# Shaping a nanobody against a sigma factor domain

The surface this nanobody covers is mostly helical, with flanking loops. It mixes leucines, valines and a tryptophan with polar groups, including several glutamates. It belongs to an RNA polymerase sigma factor 70 region 4 type 2 domain-containing protein from Actinomycetes.

Target sequence: MDEPLLLAEEHRQVLDALARLTPRQREVLVLRYWSELTEAQIAEALGVSRGTVKSTASRALVTLEKLLEAAR

Starting nanobody: QVQLVESGGGLVQAGGSLRLSCTASGRVSSFFNMAWFRQAPGKEREFLATVNGIWDGSYYMDSVKGRFTISRDKGKNTVYLQMDSLKPEDTAVYYCTATRLFPSAEQYWGQGTQVTVSS

Structure prediction before any mutation:
Amino acid sequence: MDEPLLLAEEHRQVLDALARLTPRQREVLVLRYWSELTEAQIAEALGVSRGTVKSTASRALVTLEKLLEAAR
Amino acid sequence: QVQLVESGGGLVQAGGSLRLSCTASGRVSSFFNMAWFRQAPGKEREFLATVNGIWDGSYYMDSVKGRFTISRDKGKNTVYLQMDSLKPEDTAVYYCTATRLFPSAEQYWGQGTQVTVSS
Repeated sequence: MDEPLLLAEEHRQVLDALARLTPRQREVLVLRYWSELTEAQIAEALGVSRGTVKSTASRALVTLEKLLEAAR
Repeated sequence: QVQLVESGGGLVQAGGSLRLSCTASGRVSSFFNMAWFRQAPGKEREFLATVNGIWDGSYYMDSVKGRFTISRDKGKNTVYLQMDSLKPEDTAVYYCTATRLFPSAEQYWGQGTQVTVSS
């Protein structure tokens, strides 16, 4: 199996979905789920409130899931 | 599989600088965030900085903002941590990580490199 070819296709679908999120939504989503940071750490890193991180992550995840499902 | 190897640690006087390197020996796609953590004796592991592989955004904890800079090689197999204005409290073992959630959850850690800052 050619791993680079399969990875490139999944990569494009994820990148296309991420591009449809707002910049802040992308940042919060990636920091929360790729970097294993707590909401408090993300708030510190981005200079926003923890409540903002929580609400943004929730909306971003829902939107991303819809976009990835629709691409199938 | 990804194996990460840190290098560049050592002994340095307060106020000095070090540049850590972390080289991946496997495939590291743009889906991976590369990050640096550290752990001092008797303390919990501390996140320091991360760089995203998709848009190369970098993010820092307040304890290191303005003093540390994370960057990656254009070839994408190496991440760096430039550490300036070092303080004795920066003494720790520094670890490199690579983490992704898509297409599947994966996380890799290096073995660590010791940084010792003398007063």

Every structure and binding outcome here comes from computation, not experiment. Numbering is sequential along each chain rather than by an antibody scheme. Mutations are always in the binder, whose three recognition loops are called CDRs, and each step is compared with the baseline, the best design so far.

## Step 1

Do Arg27 to Thr, Asn33 to Arg, Tyr59 to Phe and Arg100 to Tyr render the binder less effective? Yes, it is predicted to bind less well. The mutations span all three CDRs, but neither design can be placed reliably on the target, so contacts offer no explanation. The starting design remains the baseline.

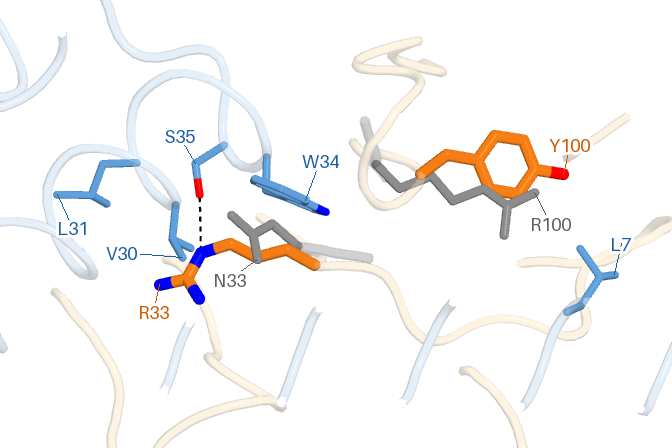
Asn33 to Arg and Arg100 to Tyr, with old side chains in gray, new ones in orange, and target Leu7, Val30, Leu31, Trp34 and Ser35 in blue. The close-ups each come from a single predicted structure, whose polar contacts are dashed; the discussion ignores those that don't recur across predictions.

## Step 2

Do Ala105 to Pro and Gln107 to Lys make this binder stickier? Yes, it is predicted to be stickier, and both CDR3 mutations are kept. A defined complex emerges, with Lys107 forming a salt bridge to target Glu36. Pro105 has no lasting contact, though proline may stiffen the loop. Either mutation could be responsible.

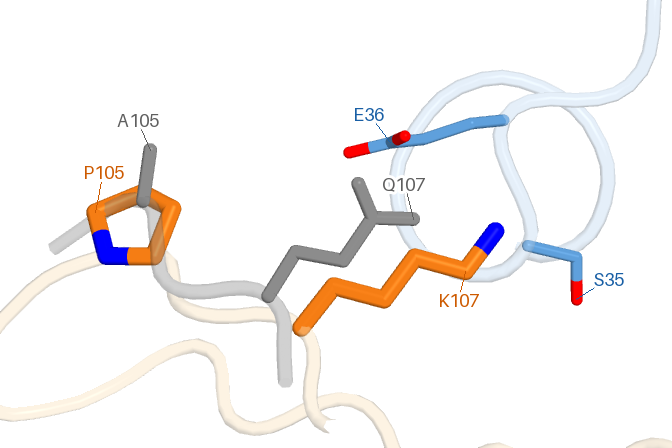
Gln107 to Lys and Ala105 to Pro, with target Ser35 and Glu36.

## Step 3

Do Tyr59 to Asn, Thr99 to Ala, Phe102 to Tyr and Pro103 to Leu strengthen, weaken or preserve binding? They weaken it, by the computed estimate, and are dropped.

In the baseline, CDR2's Tyr59 hydrogen-bonds to target Glu27. In CDR3, Thr99 bonds to the backbone of target Trp34, Phe102 rests on target His11 and Val14, and Pro103 meets target Leu7. The variant has no dependable placement, so the cause stays open.

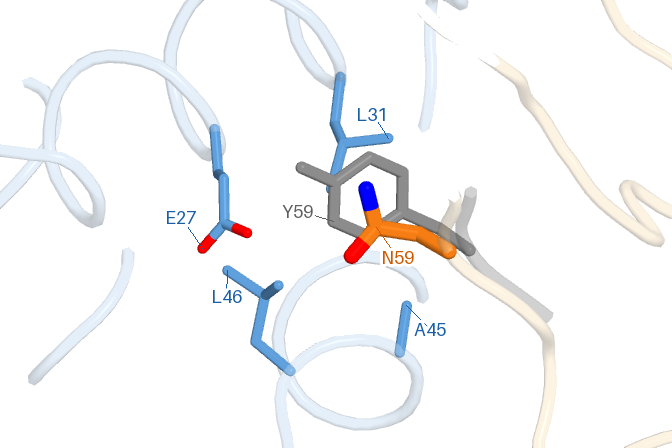
Tyr59 to Asn, with target Glu27, Leu31, Ala45 and Leu46.

## Step 4

Is Arg100 to Thr likely to strengthen binding? Yes, the prediction favors it, and Thr100 joins the baseline. Neither residue keeps a contact with the target, so contacts do not explain the gain. A short, uncharged side chain may suit the shape of CDR3 better.

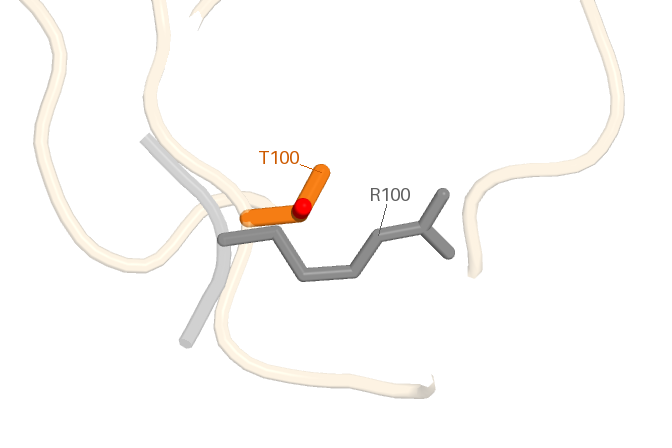
Arg100 to Thr, with no target residue near enough to draw.

## Step 5

Does the variant with Phe32 to Asn and Thr50 to Asp gain or lose affinity? It is predicted to lose a great deal, and the baseline stands.

Phe32, in CDR1, lies against target Leu15, Val30 and Trp34, while Thr50, in CDR2, grazes target Leu31 and Ser35. The variant no longer settles in a clear position. Removing the ring, putting a charge near leucine, or both may be costly.

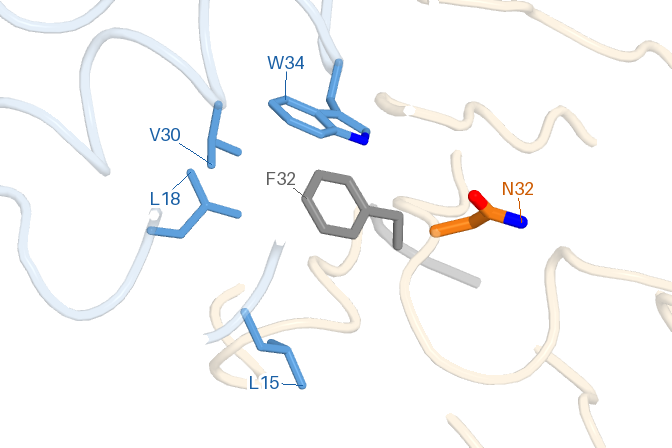
Phe32 to Asn, with target Leu15, Leu18, Val30 and Trp34.

## Step 6

What does Tyr59 to Asn do to the interaction on its own? It loosens the modelled interaction, so tyrosine stays. Tyr59 hydrogen-bonds to target Glu27 and packs against that residue, Leu31 and Leu46. The shorter asparagine reaches only target Leu31, and binder Met61 also loses touch with target Ala45. This site seems to reward a large ring with a polar tip.

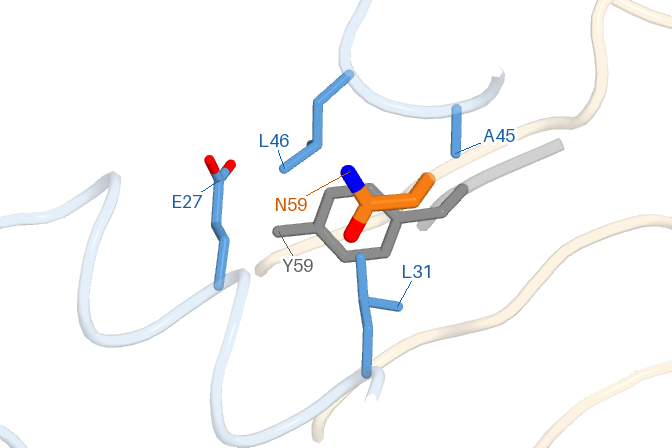
Tyr59 to Asn beside target Glu27, Leu31, Ala45 and Leu46.

## Step 7

Do Trp55 to Glu and Phe102 to Arg make binding less effective? No, it is predicted to be about equally effective, and the baseline is unchanged.

In CDR2, position 55 trades packing on target Arg26 and Val30 for a salt bridge to that arginine. Position 102 shifts from target His11 to Leu7. Binder Asn52 now meets target Val30, and binder Ile54 meets target Leu18 and Arg26, so gains may offset losses.

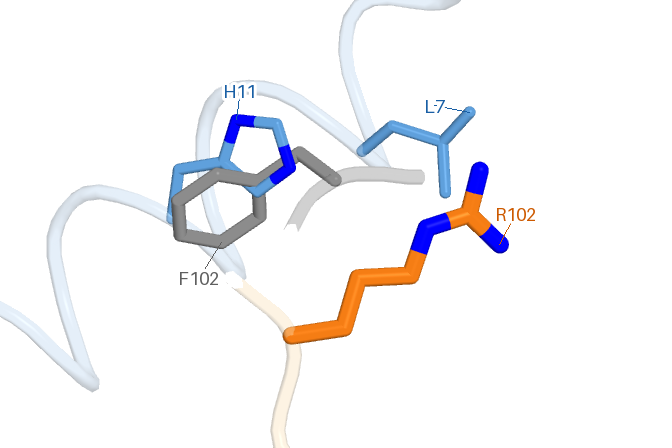
Phe102 to Arg with target Leu7 and His11, the old binder overlaid on the new pose.

## Step 8

Does Trp55 to Gln make the binder stickier? No, it is expected to be less sticky, and tryptophan is retained. Glutamine gives up the contacts with target Arg26 and Val30 and finds no steady partner. Binder Asn52 and Ile54 gain the same contacts as in step 7, which suggests that the salt bridge or Arg102 supplies the extra compensation there.

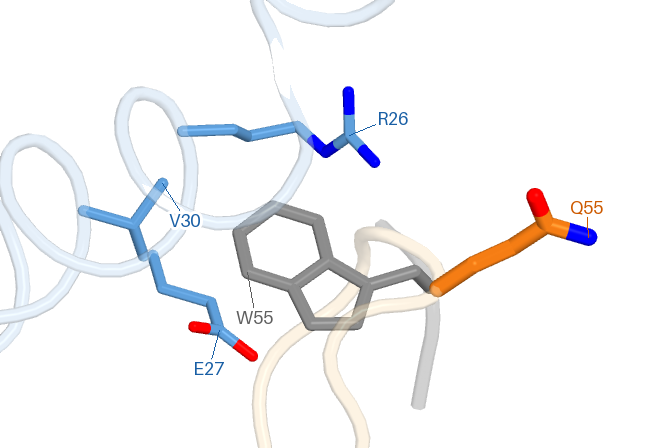
Trp55 to Gln, with target Arg26, Glu27 and Val30.

## Step 9

At a best estimate, does Asn33 to Val strengthen, weaken or preserve binding? It strengthens predicted binding and is carried forward. The CDR1 asparagine only brushes target Val30, Trp34 and Ser35, whereas valine packs against Trp34. Binder Thr50 also gains a hydrogen bond to target Ser35. A compact nonpolar side chain probably suits the tryptophan ring better than an amide does.

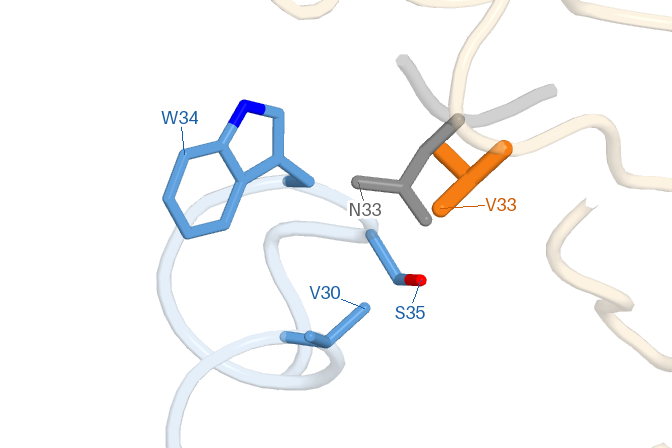
Asn33 to Val, with target Val30, Trp34 and Ser35.

## Step 10

Are Val33 to Met, Trp55 to Gln, Tyr59 to Trp and Pro105 to Trp likely to strengthen binding? No, they are predicted to weaken it greatly, and none is kept.

In the baseline, Val33 and Pro105 both touch target Trp34, Trp55 covers target Leu18, Ala19 and Arg26, and Tyr59 bonds to target Glu27. The variant cannot be placed with confidence. Larger side chains may crowd the interface, compounding the cost of Gln55 seen in step 8.

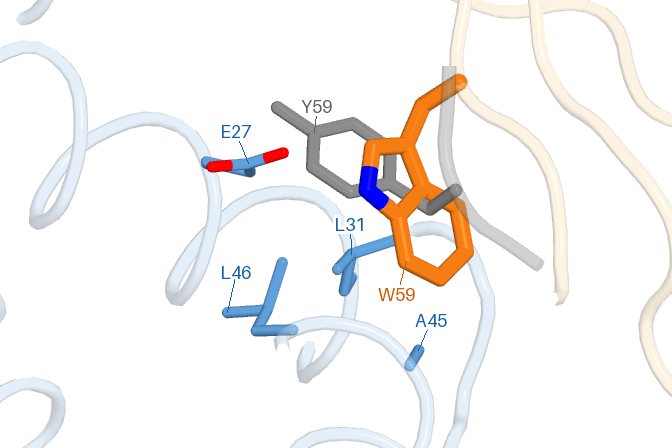
Tyr59 to Trp, with target Glu27, Leu31, Ala45 and Leu46.

## Step 11

With Tyr59 to Gly and Phe102 to Tyr, does the binder gain or lose affinity? It loses heavily in the prediction, and both are discarded.

Glycine forfeits the contacts with target Glu27, Leu31 and Leu46 and merely skims Ala45. Tyr102 keeps target His11 but exchanges Val14 for Leu7. Despite some new contacts elsewhere, binder Thr50 loses its hydrogen bond and Lys107 its salt bridge. Step 6 makes position 59 a suspect, although Tyr102 may contribute.

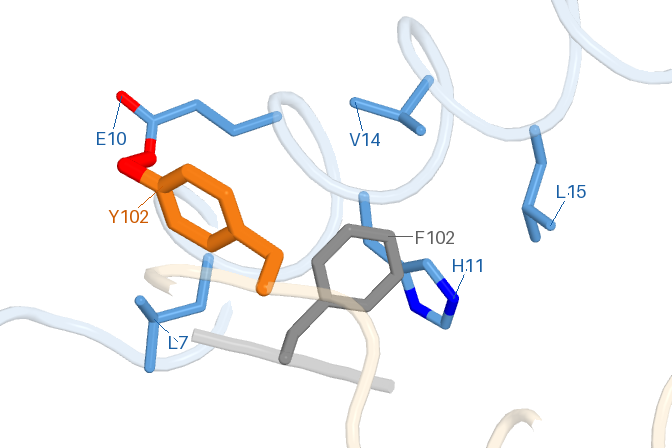
Phe102 to Tyr, with target Leu7, His11 and Val14.

## Step 12

What do Phe102 to Lys and Pro103 to Leu do to the interaction? They tighten it in the model, and both enter the baseline.

Position 102 leaves target His11 and Val14 and makes a backbone hydrogen bond to target Trp34. Binder Thr100 gains one too, while binder Leu101 stops packing there. Unlike the proline, which has no steady partner in this baseline, Leu103 packs against target Val14 and Leu68 and bonds through its backbone to Glu10. Replacing proline frees a backbone NH and may let CDR3 rearrange.

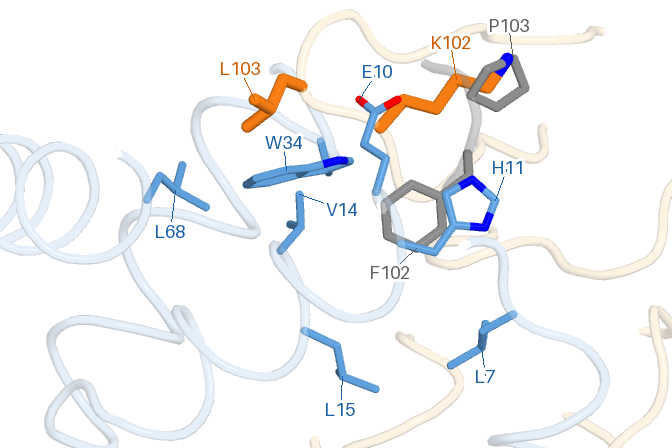
Phe102 to Lys and Pro103 to Leu, with target Glu10, His11, Val14, Trp34 and Leu68.

## Step 13

Do Ser29 to Pro, Val33 to Pro, Thr100 to Asp and Lys107 to Asp render the binder less effective? Yes, predicted binding is far poorer, so the baseline holds.

Ser29 has no regular partner, but Val33 packs against target Trp34 and Ser35, Thr100 bonds to that tryptophan, and Lys107 pairs with target Glu36. The variant lacks a reliable pose. Asp107 could repel the glutamate, and the prolines could distort CDR1.

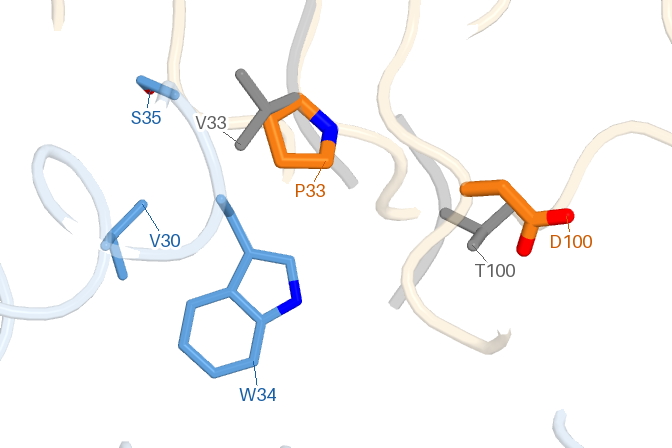
Val33 to Pro and Thr100 to Asp overlaid on the earlier design's pose, with target Val30, Trp34 and Ser35.

## Step 14

Does Ile54 to Val make the binder stickier? No, it is computed to be about equally sticky, and isoleucine stays. Both branched, nonpolar side chains reach from CDR2 to target Leu15, so the extra carbon appears to matter little.

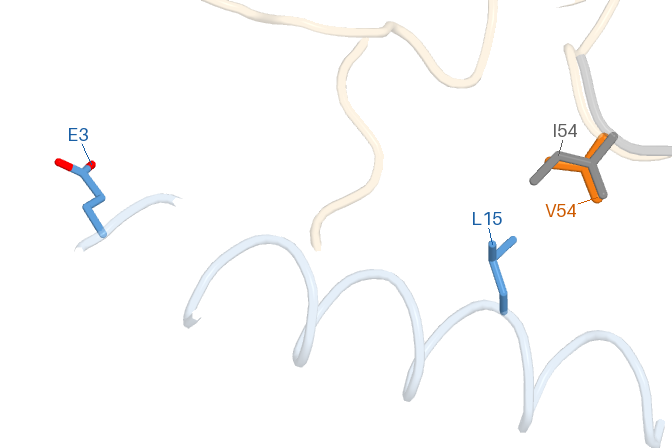
Ile54 to Val, with target Glu3 and Leu15.

## Step 15

Would you estimate that Ser29 to Glu, Ile54 to Val, Leu101 to Ile and Ser104 to Pro strengthen, weaken or preserve binding? They strengthen it, by this prediction, and all four are adopted.

Glu29 reaches where serine does not, packing against target Leu7 and His11 and hydrogen-bonding to His11 and the Ala8 backbone. Binder Ser30 gains contacts with target Leu5 and Leu6, and Val54 touches target Leu5 as well as Leu15.

Ile101 keeps the packing on target His11 and Val14, adds Leu15, and moves its backbone hydrogen bond from His11 to Trp34. Binder Lys102 loses its own bond to that tryptophan, and position 104 still has no steady contact. A closer hold on the target's N-terminal loop may explain the gain, but no single mutation can claim it.

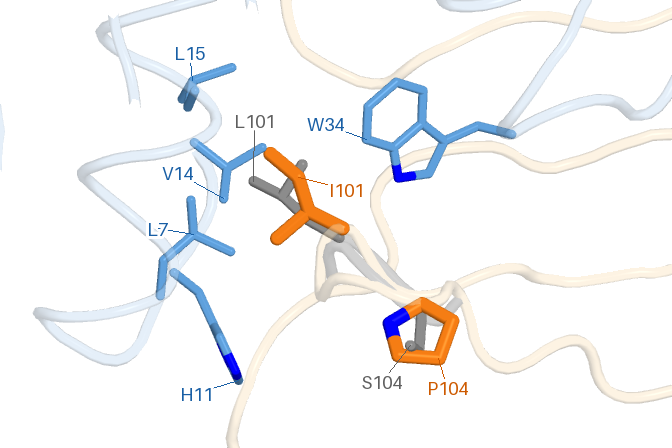
Leu101 to Ile and Ser104 to Pro, with target His11, Val14, Leu15 and Trp34.

## Step 16

Is Ser30 to Asn likely to strengthen binding? No, it is predicted to be roughly neutral and is not kept. Both residues touch target Leu5 and hydrogen-bond to the Leu6 backbone, with asparagine adding some packing on Leu6. Part of this CDR1 contact runs backbone to backbone, which may explain the tolerance.

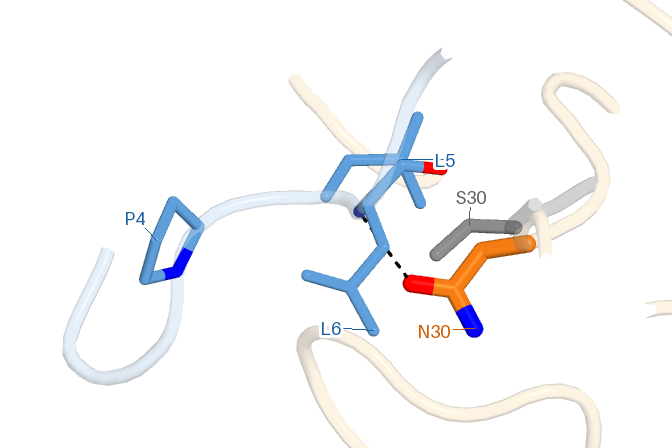
Ser30 to Asn, with target Pro4, Leu5 and Leu6.

## Step 17

Does the Phe32 to Asp variant gain or lose affinity? Neither: predicted affinity is about conserved, and the baseline keeps phenylalanine.

Ring contacts with target Leu18, Val30 and Trp34 give way to packing and a hydrogen bond with His11. Binder Glu29 and Ser30 lose some contacts, while binder Thr99, Thr100 and Ile101 gain others. The interface seems able to compensate, a reason not to blame step 5 on the lost ring alone.

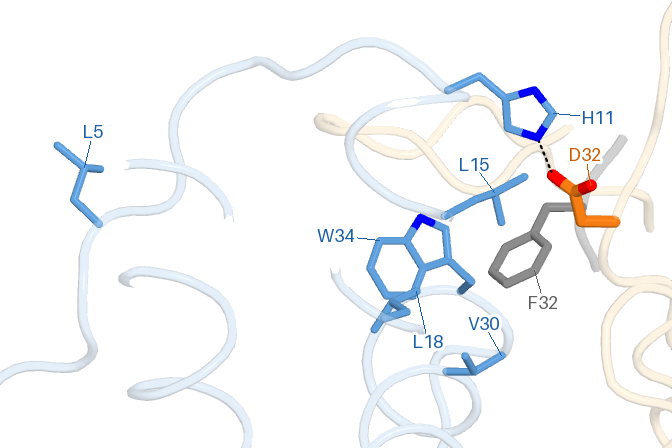
Phe32 to Asp, with target His11, Leu18, Val30 and Trp34.

## Step 18

What do Thr50 to Asp and Tyr59 to Ser do to the interaction? They loosen it greatly in the model and are rejected. Asp50 keeps the hydrogen bond to target Ser35 but loses threonine's packing there. Ser59 retains target Leu31 but not Glu27 or Leu46. Shrinking position 59 and adding a charge at 50 could both hurt, and their effects cannot be separated here.

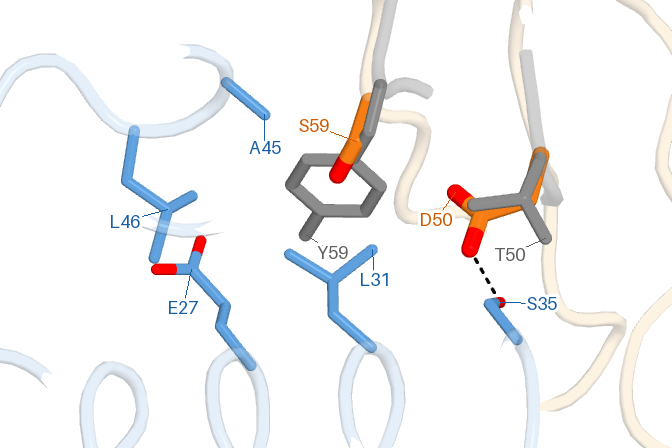
Tyr59 to Ser and Thr50 to Asp, with target Glu27, Leu31, Ser35 and Leu46.

## Step 19

Do Glu29 to Asn, Ser30 to Val, Phe32 to Gln and Thr99 to Phe make the binder less effective? Yes, it is predicted to bind less well, leaving the baseline in place.

Positions 29 and 30 let go of the target's N-terminal loop and His11. Gln32 abandons target Leu18, Val30 and Trp34 and only grazes His11 and Leu15. Phe99 extends its position's packing from target Trp34 to Ser35 and Glu36, apparently too little to repay the CDR1 losses.

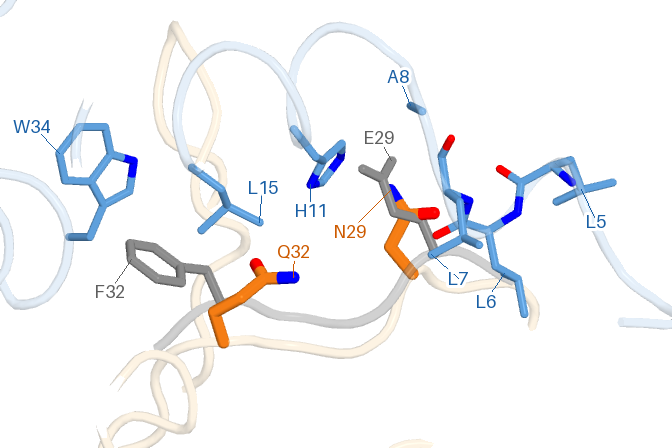
Glu29 to Asn and Phe32 to Gln, with target Leu7, Ala8, His11, Leu15 and Trp34.

## What this target wants from a binder

The best design is the one from step 15, with a confidently modelled interface and far better predicted binding than the start.

Final nanobody: QVQLVESGGGLVQAGGSLRLSCTASGRVESFFVMAWFRQAPGKEREFLATVNGVWDGSYYMDSVKGRFTISRDKGKNTVYLQMDSLKPEDTAVYYCTATTIKLPPEKYWGQGTQVTVSS

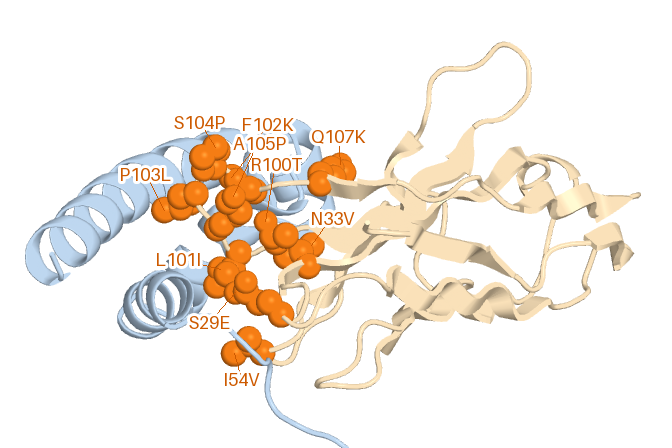
The whole final complex, with the target pale blue, the binder pale orange and side chains that differ from the start as orange spheres.

The predictions favor surrounding target Trp34 with largely nonpolar packing, supplied by binder Phe32, Val33, Thr99, Leu103 and Pro105, together with backbone hydrogen bonds from Thr100 and Ile101. Single mutations support valine over asparagine at 33 and threonine over arginine at 100.

They also favor aromatic side chains in CDR2: Tyr59 to span target Glu27, Leu31 and Leu46, and Trp55 to cover target Leu15, Leu18, Ala19 and Arg26. Polar partners complete the interface, with Lys107 facing target Glu36, neutral Thr50 bonding to target Ser35, and Glu29 and Ser30 holding the target's N-terminal loop. Evidence for these comes mainly from combined mutations.

There is room for Asn at binder position 30, Asp at 32, and either Ile or Val at 54. The predictions disfavor small residues at 59 and glutamine at 55. Less directly, they argue against aspartate at 50 or 107, added prolines in CDR1, and bulkier residues at 33 and 105.